# Reading a nanobody interface on a MoeA C-terminal domain

The surface this nanobody covers combines hydrophobic side chains, exposed loop backbone and positively charged arginines. It belongs to a MoeA C-terminal domain-containing protein from Pseudomonadota. All structures and binding outcomes here come from computation, with nothing measured in the lab.

Target sequence: MSFEVSVGFEWPKAGSRREYLRSRIEAGRAVLYPNQSSGVMLGASWADGLVEIFEGSTLQMGDTARFIPFSELF

Starting nanobody: QVQLQESGGGLVQAGGSLRLSCAASGSISDHHIMGWYRQAPGKQRELVAVILGDTKDHADSVKGRFTISRDNAKNTVYLQMDSLRPEDTAVYYCNAIDLARSFEYYWGQGTQVTVSS

Structure prediction before any mutation:
């Protein structure tokens, strides 16, 4: 299952493709991991997952995005 | 809809290597998680490795021995299996998860890997 969550980051330039970025929920917001090429954490807490950013969109701090917990995938 | 076909399984002696391939029909994109699972007789299916974009992870039982990779030009995902052990004997399944379509899961038919001592 996925759910909407406030973002704790900015996405100021719209891209041409949909992004799925490694993130975690901290204090009610999705915060991006700084290194997106690091491995997926198979034993990660329920707060770890992917944030979805639609192609053509920008995000400001506090905007809403879909969060997909790894625990729902594996 | 994605259809997946595994190949490369077979019989190999312990310590040997195999490379599994998973050819996809239809587009595999950066919003698909590709993975390898395995199921030994009488056991539950278990996750072996996953790849999303350039990010990959492996189960602890295979870290350092197995490596997932992909070739976007060939629309194919690979599992390189080195230092094989008899306990790696299983049917290996390729899997795709479409993150944009509510966790739609697509499975291949499986390829048998048998590791003799």
């Amino acid at each position: 299952m996925s759910f909407e969550v406030s973002v704790g980051f900015e996405w100021p330039k719209a891209g041409s493709r949909r992004e799925y970025l490694r993130s975690r929920i901290e204090a009610g917001r999705a915060v991006l991991y700084p290194n997106q090429s690091s491995g997926v954490m198979l034993g990660a807490s329920w707060a770890d997952g992917l944030v979805e950013i639609f192609e053509g969109s920008t995000l400001q701090m506090g905007d809403t995005a879909r969060f997909i917990p790894f625990s729902e995938l594996f | 809809q994605v259809q997946l076909q595994e190949s490369g399984g077979g019989l190999v002696q312990a310590g040997g290597s195999l490379r599994l391939s998973c050819a996809a029909s239809g587009s595999i994109s950066d919003h698909h998680i590709m993975g390898w699972y395995r199921q030994a007789p009488g056991k539950q299916r278990e996750l072996v490795a996953v790849i999303l974009g350039d990010t990959k992870d492996h189960a602890d039982s295979v870290k350092g021995r197995f490596t997932i990779s992909r070739d976007n030009a060939k629309n194919t995902v690979y599992l390189q299996m080195d230092s094989l052990r008899p306990e790696d004997t299983a049917v290996y399944y390729c899997n795709a998860i479409d993150l944009a379509r509510s966790f739609e899961y697509y499975w291949g038919q499986g390829t048998q890997v048998t590791v003799s001592s």

Numbering runs sequentially along each chain rather than by an antibody scheme. Residues belong to the nanobody unless marked as the target's. Each mutant is built on and compared with the baseline, the best design so far.

## Asp30 to Glu, Asp57 to Glu, Ile97 to Leu, Phe103 to Leu

Problem: Asp30 pairs with target Arg17, and Asp57 hydrogen-bonds to the backbone of target Met41 and Leu42. Ile97 grazes target Leu73, while Phe103 covers target Met1, Ser2, Ile68 and Leu73. How do these conservative swaps fare?

Solution: The mutant scores below the baseline. Glu30 loses the salt bridge and Leu103 reaches only target Ile68, although Glu57 keeps its hydrogen bonds and Leu97 meets target Leu73. No single cause is isolated.

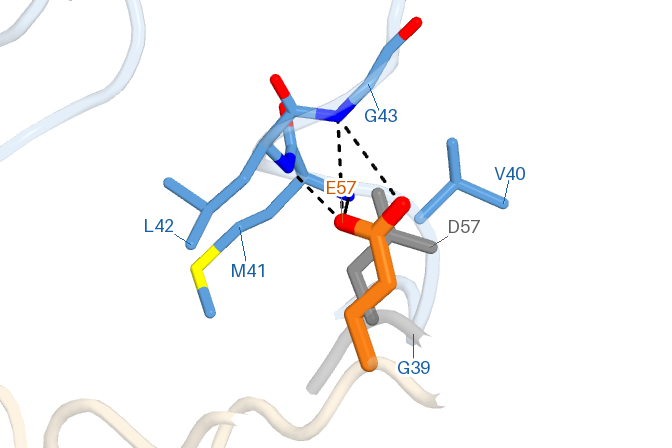
Asp57 to Glu beside target Met41 and Leu42, with the old side chain gray, the new one orange and target residues blue. In every panel, a dashed line is a polar contact in that particular model; the text follows the consensus of the predictions, so the two can differ.

## Thr55 to Leu, Ala59 to Tyr, Leu99 to Ser, Tyr105 to Val

Problem: Thr55 and Tyr105 hydrogen-bond to the backbone of target Gln36 and Leu73, respectively. Ala59 skims target Leu42, and Leu99 lies against target Tyr20 and Leu73. What happens when all four change?

Solution: Predicted affinity falls sharply, and no reliable pose emerges. Putting a small polar serine against a hydrophobic patch is one plausible cause.

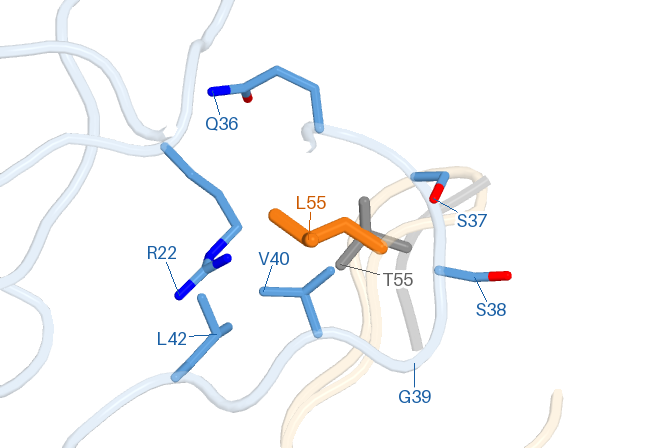
Thr55 to Leu near target Gln36 to Val40.

## Val50 to Trp, Ala59 to Phe, Leu99 to Ile

Problem: Val50 touches target Phe74, Ala59 is marginal, and Leu99 sits on target Tyr20 and Leu73. Does extra hydrophobic bulk matter?

Solution: The mutant ties with the baseline, which stays. Trp50 adds target Phe70, Ile99 contacts target Tyr20 and Ile68, and Phe59 finds no lasting partner. Asp54 takes over the salt bridge from Asp30, so gains and losses may cancel.

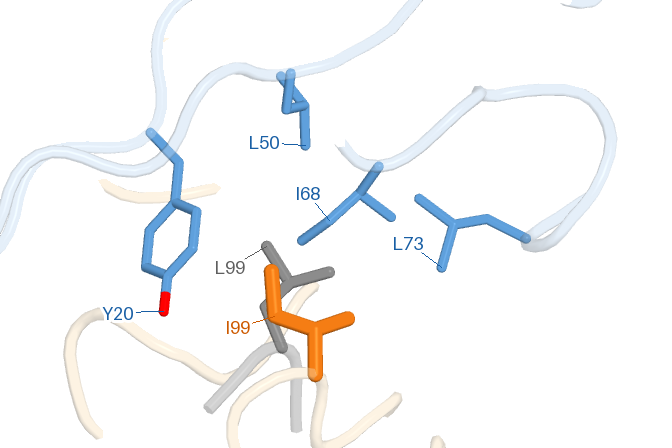
Leu99 to Ile among target Tyr20, Leu50, Ile68 and Leu73.

## Asp30 to Ser, His31 to Thr, Lys56 to Thr, Tyr105 to His

Problem: Asp30 pairs with target Arg17, His31 leans on target Tyr20, Lys56 brushes target Gly39, and Tyr105 bonds to target Leu73's backbone. What do smaller polar residues do?

Solution: Predicted affinity holds level, and nothing is kept. Ser30 gives up the salt bridge, but Thr31 meets target Arg18 and Tyr20, and His105 preserves the hydrogen bond. That salt bridge seems replaceable.

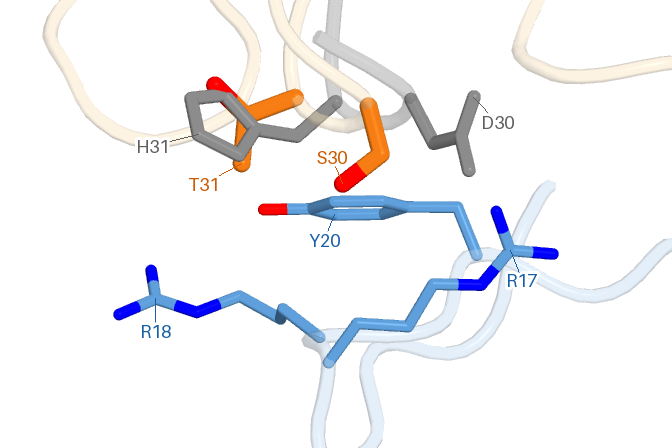
Asp30 to Ser and His31 to Thr by target Arg17, Arg18 and Tyr20.

## Asp30 to Tyr, Gly53 to Asp, Arg101 to Ser, Tyr105 to His

Problem: Asp30 supplies the charge facing target Arg17, Gly53 and Arg101 have no stable partners, and Tyr105 bonds to target Leu73's backbone. What follows from moving the acid?

Solution: Predicted affinity rises, and all four mutations enter the baseline. Asp53 now pairs with target Arg17, while Tyr30 lies against target Arg17 and Arg18 and hydrogen-bonds to the latter's backbone. His105 keeps its bond and Ser101 stays free. Engaging the arginines with both a ring and a charge probably helps.

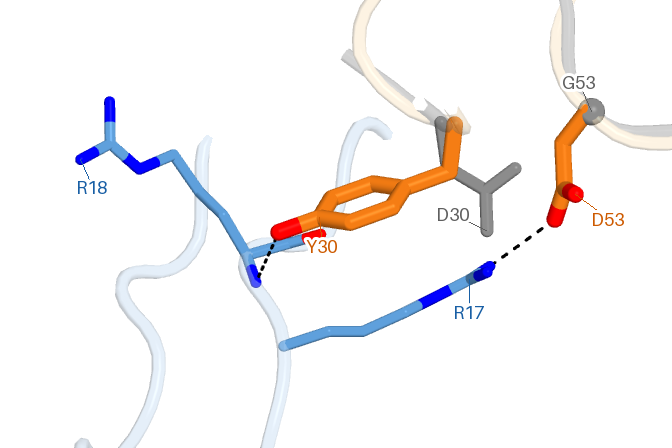
Asp30 to Tyr and Gly53 to Asp beside target Arg17 and Arg18.

## Asp53 to Leu, Thr55 to Val, Phe103 to Val

Problem: Asp53 pairs with target Arg17, Thr55 bonds to target Gln36's backbone, and Phe103 spans target Ser2, Arg66, Ile68 and Leu73. How do aliphatic replacements compare?

Solution: The score is about unchanged, so the baseline stands. Leu53 rests on target Arg17, Val55 on target Ser37 and Val103 on target Leu73. New contacts, including Leu99 with target Ile68, may offset the lost polar bonds.

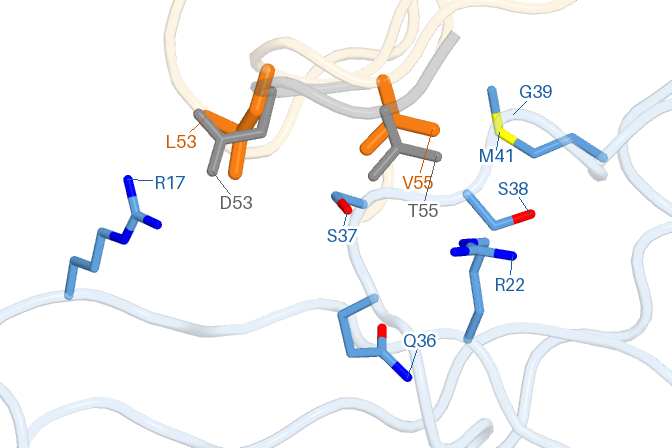
Asp53 to Leu and Thr55 to Val near target Arg17, Gln36 and Ser37.

## Tyr30 to Trp, Ile33 to Gly, Thr55 to Ser, Asp57 to Glu

Problem: Tyr30 engages target Arg17 and Arg18, and Ile33 touches target Phe74. Thr55 and Asp57 bond to the target's loop backbone. What does resizing them do?

Solution: This mutant scores far below the baseline. Ser55 and Glu57 retain their hydrogen bonds, but Trp30 loses target Arg18 and Gly33 leaves target Phe74 behind. That lost packing is a likely cost, as is Asp53 nearing the like-charged target Glu19.

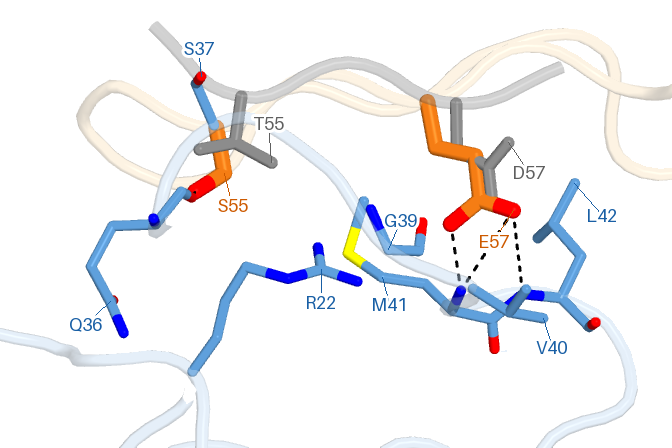
Thr55 to Ser and Asp57 to Glu along target Gln36, Met41 and Leu42.

## Tyr30 to Ile, Ile33 to Thr, Asp57 to Glu, Leu99 to Val

Problem: Tyr30 contacts target Arg17 and Arg18, Ile33 target Phe74, Asp57 target Val40 to Leu42, and Leu99 target Tyr20, Leu50 and Leu73. How does the interface respond?

Solution: Predicted affinity drops steeply, with no dependable placement of the nanobody. Shortening hydrophobic side chains at both 33 and 99 may contribute, but there are no contacts to check.

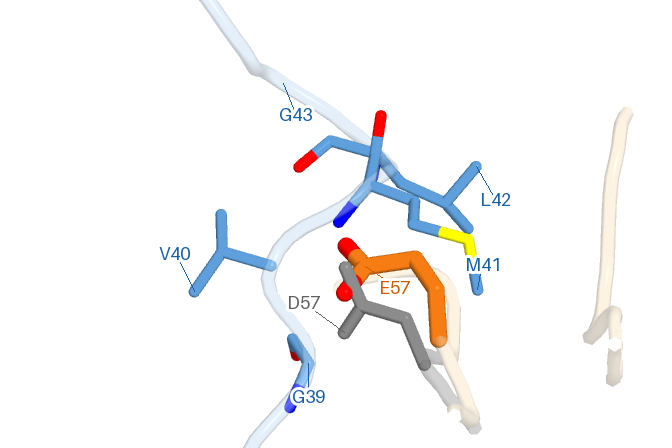
Asp57 to Glu, overlaid on the baseline's pose, near target Met41 and Leu42.

## Tyr30 to Met, Val50 to Gly, Ala100 to Gly

Problem: Tyr30 holds target Arg17 and Arg18, Val50 nestles against target Met41, Leu42 and Phe74, and Ala100 grazes target Arg18 and Tyr20. What comes of trimming them?

Solution: The mutant ranks below the baseline. Met30 has no lasting contact, and both glycines only skim the target. The packing lost at 30 and 50 probably matters most.

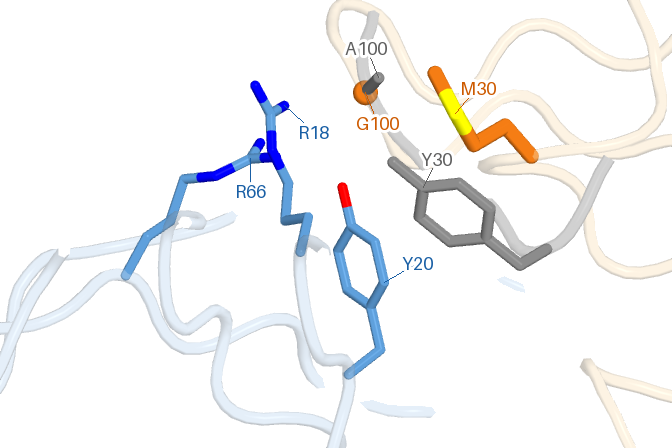
Tyr30 to Met and Ala100 to Gly near target Arg18, Tyr20 and Arg66, with the old binder overlaid on the new pose.

## Tyr30 to Gly, Asp53 to Gly, Asp57 to Glu, Ile97 to Pro

Problem: Tyr30 and Asp53 share target Arg17, Asp57 bonds to target Met41 and Leu42, and Ile97 touches target Leu73. Which way does the prediction move?

Solution: Predicted affinity falls a long way. Glu57 and Pro97 keep their partners, but neither glycine holds the target, and His105 loses its hydrogen bond. Releasing the arginine patch is a likely contributor.

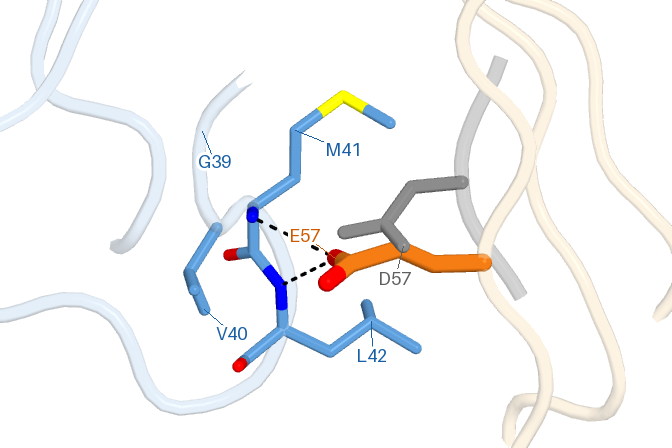
Asp57 to Glu beside target Gly39 to Leu42.

## Thr55 to Met, Asp57 to Gly, His58 to Arg, Phe103 to Trp

Problem: Thr55 and Asp57 bond to the target's loop backbone, His58 brushes target Leu42, and Phe103 covers target Ile68 and Leu73. How does trading hydrogen bonds for bulk turn out?

Solution: It scores below the baseline. Met55 reaches target Arg22, Met41 and Leu50, Trp103 adds target Met1 but loses Arg66, and Arg58 stays marginal. The new packing apparently cannot repay the bonds lost, notably at 57.

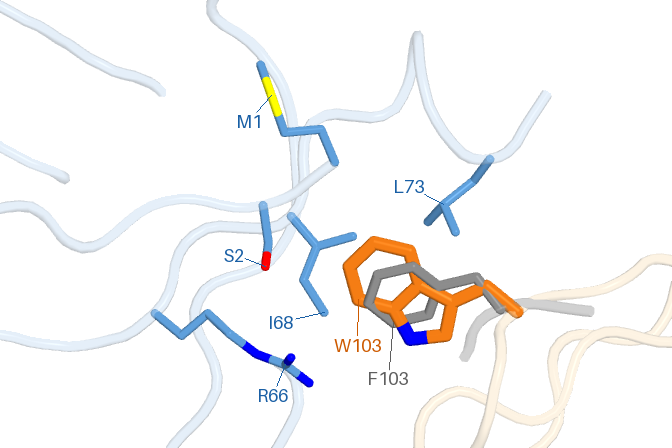
Phe103 to Trp among target Met1, Ser2, Arg66, Ile68 and Leu73.

## Ile33 to Tyr, Thr55 to Gln, Ala59 to Leu, Ile97 to Tyr

Problem: Ile33 and Ile97 touch target Phe74 and Leu73, respectively. Thr55 bonds to target Gln36, and Ala59 skims target Leu42. What do larger side chains bring?

Solution: Predicted affinity declines. Both tyrosines contact target Leu73, while Phe103 loses target Ser2, Ile68 and Leu73, which suggests crowding. Gln55 exchanges the hydrogen bond for contact with target Arg22, and Leu59 remains peripheral.

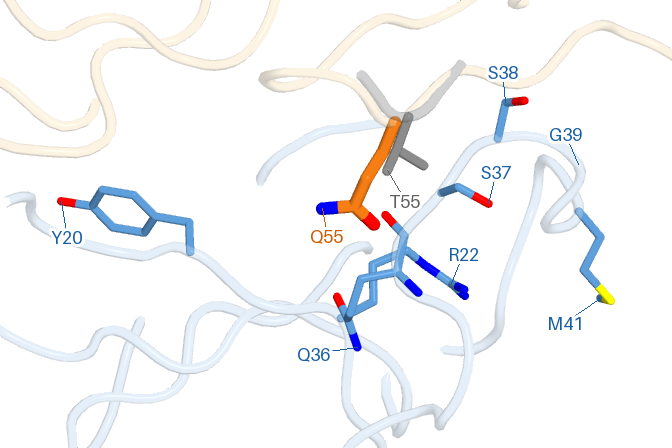
Thr55 to Gln near target Arg22 and Gln36.

## Thr55 to Leu, Ala59 to His, Leu99 to Asp

Problem: Thr55 bonds to target Gln36, Ala59 grazes target Leu42, and Leu99 sits among target Tyr20, Leu50 and Leu73. What is the effect of rearranging polarity?

Solution: The result is a score below the baseline. Leu55 packs broadly and His59 stays marginal. Asp99 hydrogen-bonds to target Tyr20 but gives up hydrophobic packing and approaches target Glu52, where repulsion is likely. Asp53's salt bridge also disappears.

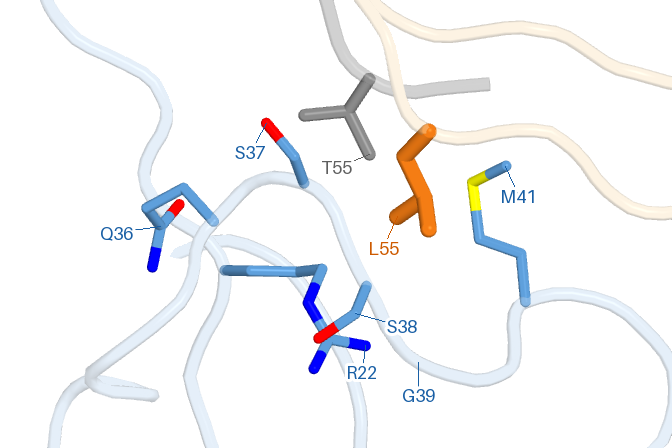
Thr55 to Leu against target Arg22, Ser37 to Gly39 and Met41.

## His31 to Thr, Lys56 to Thr, Phe103 to Leu

Problem: His31 leans on target Tyr20, Lys56 brushes target Gly39 and Met41, and Phe103 spans target Ser2, Arg66, Ile68 and Leu73. How do smaller residues fare here?

Solution: The mutant scores above the baseline and replaces it. The threonines keep their predecessors' partners, Leu103 retains only target Ile68, and Thr55 loses its hydrogen bond. Meanwhile Leu99 gains target Ile68, and Ala100's backbone bonds to target Tyr20, so CDR3 may seat better. Each mutation appeared earlier in a level or lower-scoring mutant, so context seems to matter.

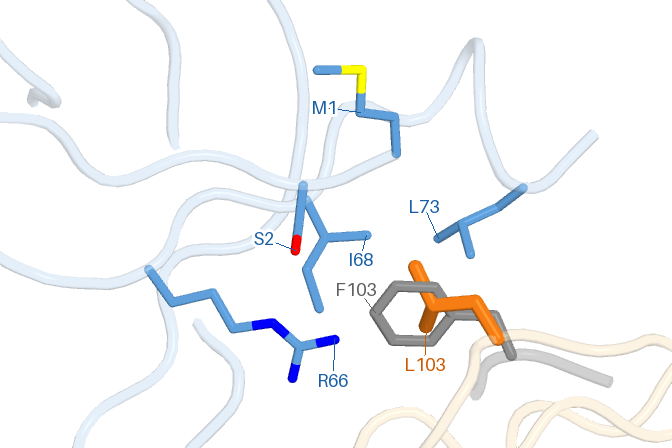
Phe103 to Leu near target Arg66, Ile68 and Leu73.

## Asp57 to Phe, Leu99 to Val, Ala100 to His, Leu103 to Met

Problem: Asp57 bonds to target Met41 and Leu42, and Ala100 to target Tyr20. Leu99 contacts target Tyr20, Leu50, Ile68 and Leu73, and Leu103 shares target Ile68. What does this combination do?

Solution: Predicted affinity plunges. Phe57 cannot make the aspartate's hydrogen bonds, Val99 loses target Leu50 and Ile68, and Met103 makes only glancing contact. His100 bonds to target Arg18, apparently too little compensation.

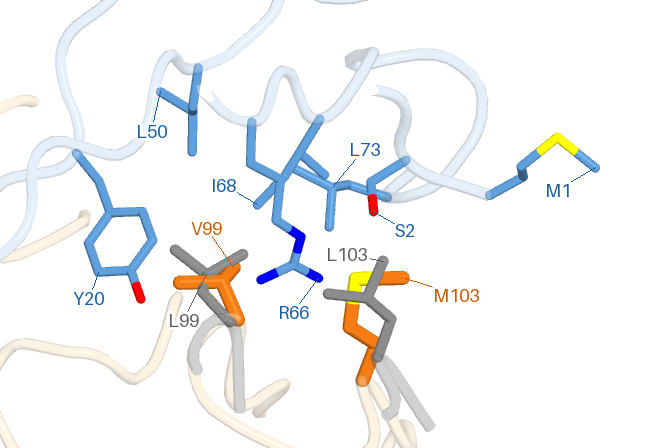
Leu99 to Val and Leu103 to Met among target Tyr20, Leu50, Ile68 and Leu73.

## Ile33 to Glu, Thr56 to Ser, Leu99 to Val

Problem: Ile33 touches target Phe74, Thr56 skims target Gly39 and Met41, and Leu99 occupies the hydrophobic patch. How does an acid at 33 fare alongside two shorter side chains?

Solution: The mutant scores far below the baseline and yields no trustworthy pose. A charge facing target Phe74 and a shorter reach at 99 are both plausible causes.

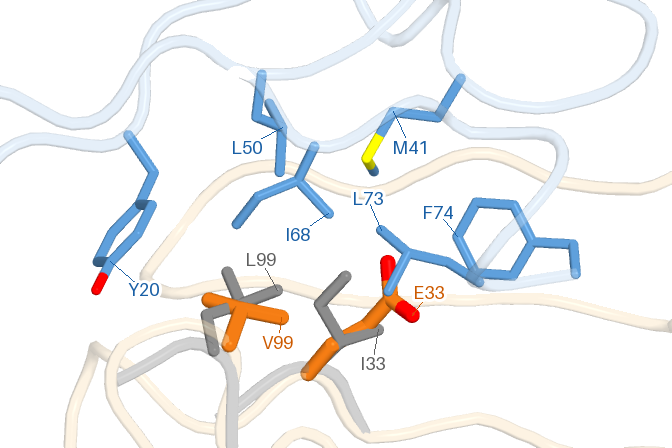
Ile33 to Glu and Leu99 to Val, overlaid on the baseline's pose, near target Tyr20, Leu73 and Phe74.

## What this target wants

The best design carries Asp30 to Tyr, His31 to Thr, Gly53 to Asp, Lys56 to Thr, Arg101 to Ser, Phe103 to Leu and Tyr105 to His. It scores above the start, with a moderately confident predicted interface.

Final nanobody: QVQLQESGGGLVQAGGSLRLSCAASGSISYTHIMGWYRQAPGKQRELVAVILDDTTDHADSVKGRFTISRDNAKNTVYLQMDSLRPEDTAVYYCNAIDLASSLEHYWGQGTQVTVSS

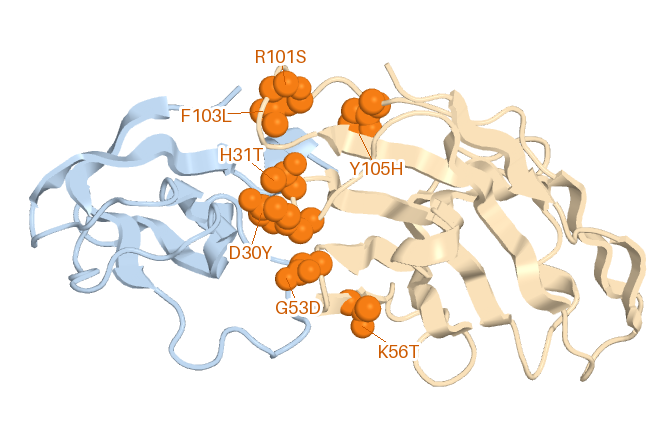
The final complex, with the target pale blue, the binder pale orange and side chains that differ from the start as orange spheres.

Because mutations always come in groups, these preferences are inferences. The predictions favor leucine or isoleucine at 99, against the patch formed by target Tyr20, Leu50, Ile68 and Leu73. Around target Phe74 they favor hydrophobic Ile33, Leu47 and Val50. Position 103 can be as small as leucine or valine.

Aspartate is favored at 57, bonding to the backbone of target Met41 and Leu42. Every mutant replacing it scores lower, even when glutamate keeps those bonds, which the contacts do not explain. At target Arg17 and Arg18, the predictions favor Tyr30 with Asp53, although a mutant with Leu53 holds level.

Avoid short or polar residues at 33 and 99, especially acids, as well as glycine at 30 or 50 and large rings at both 33 and 97.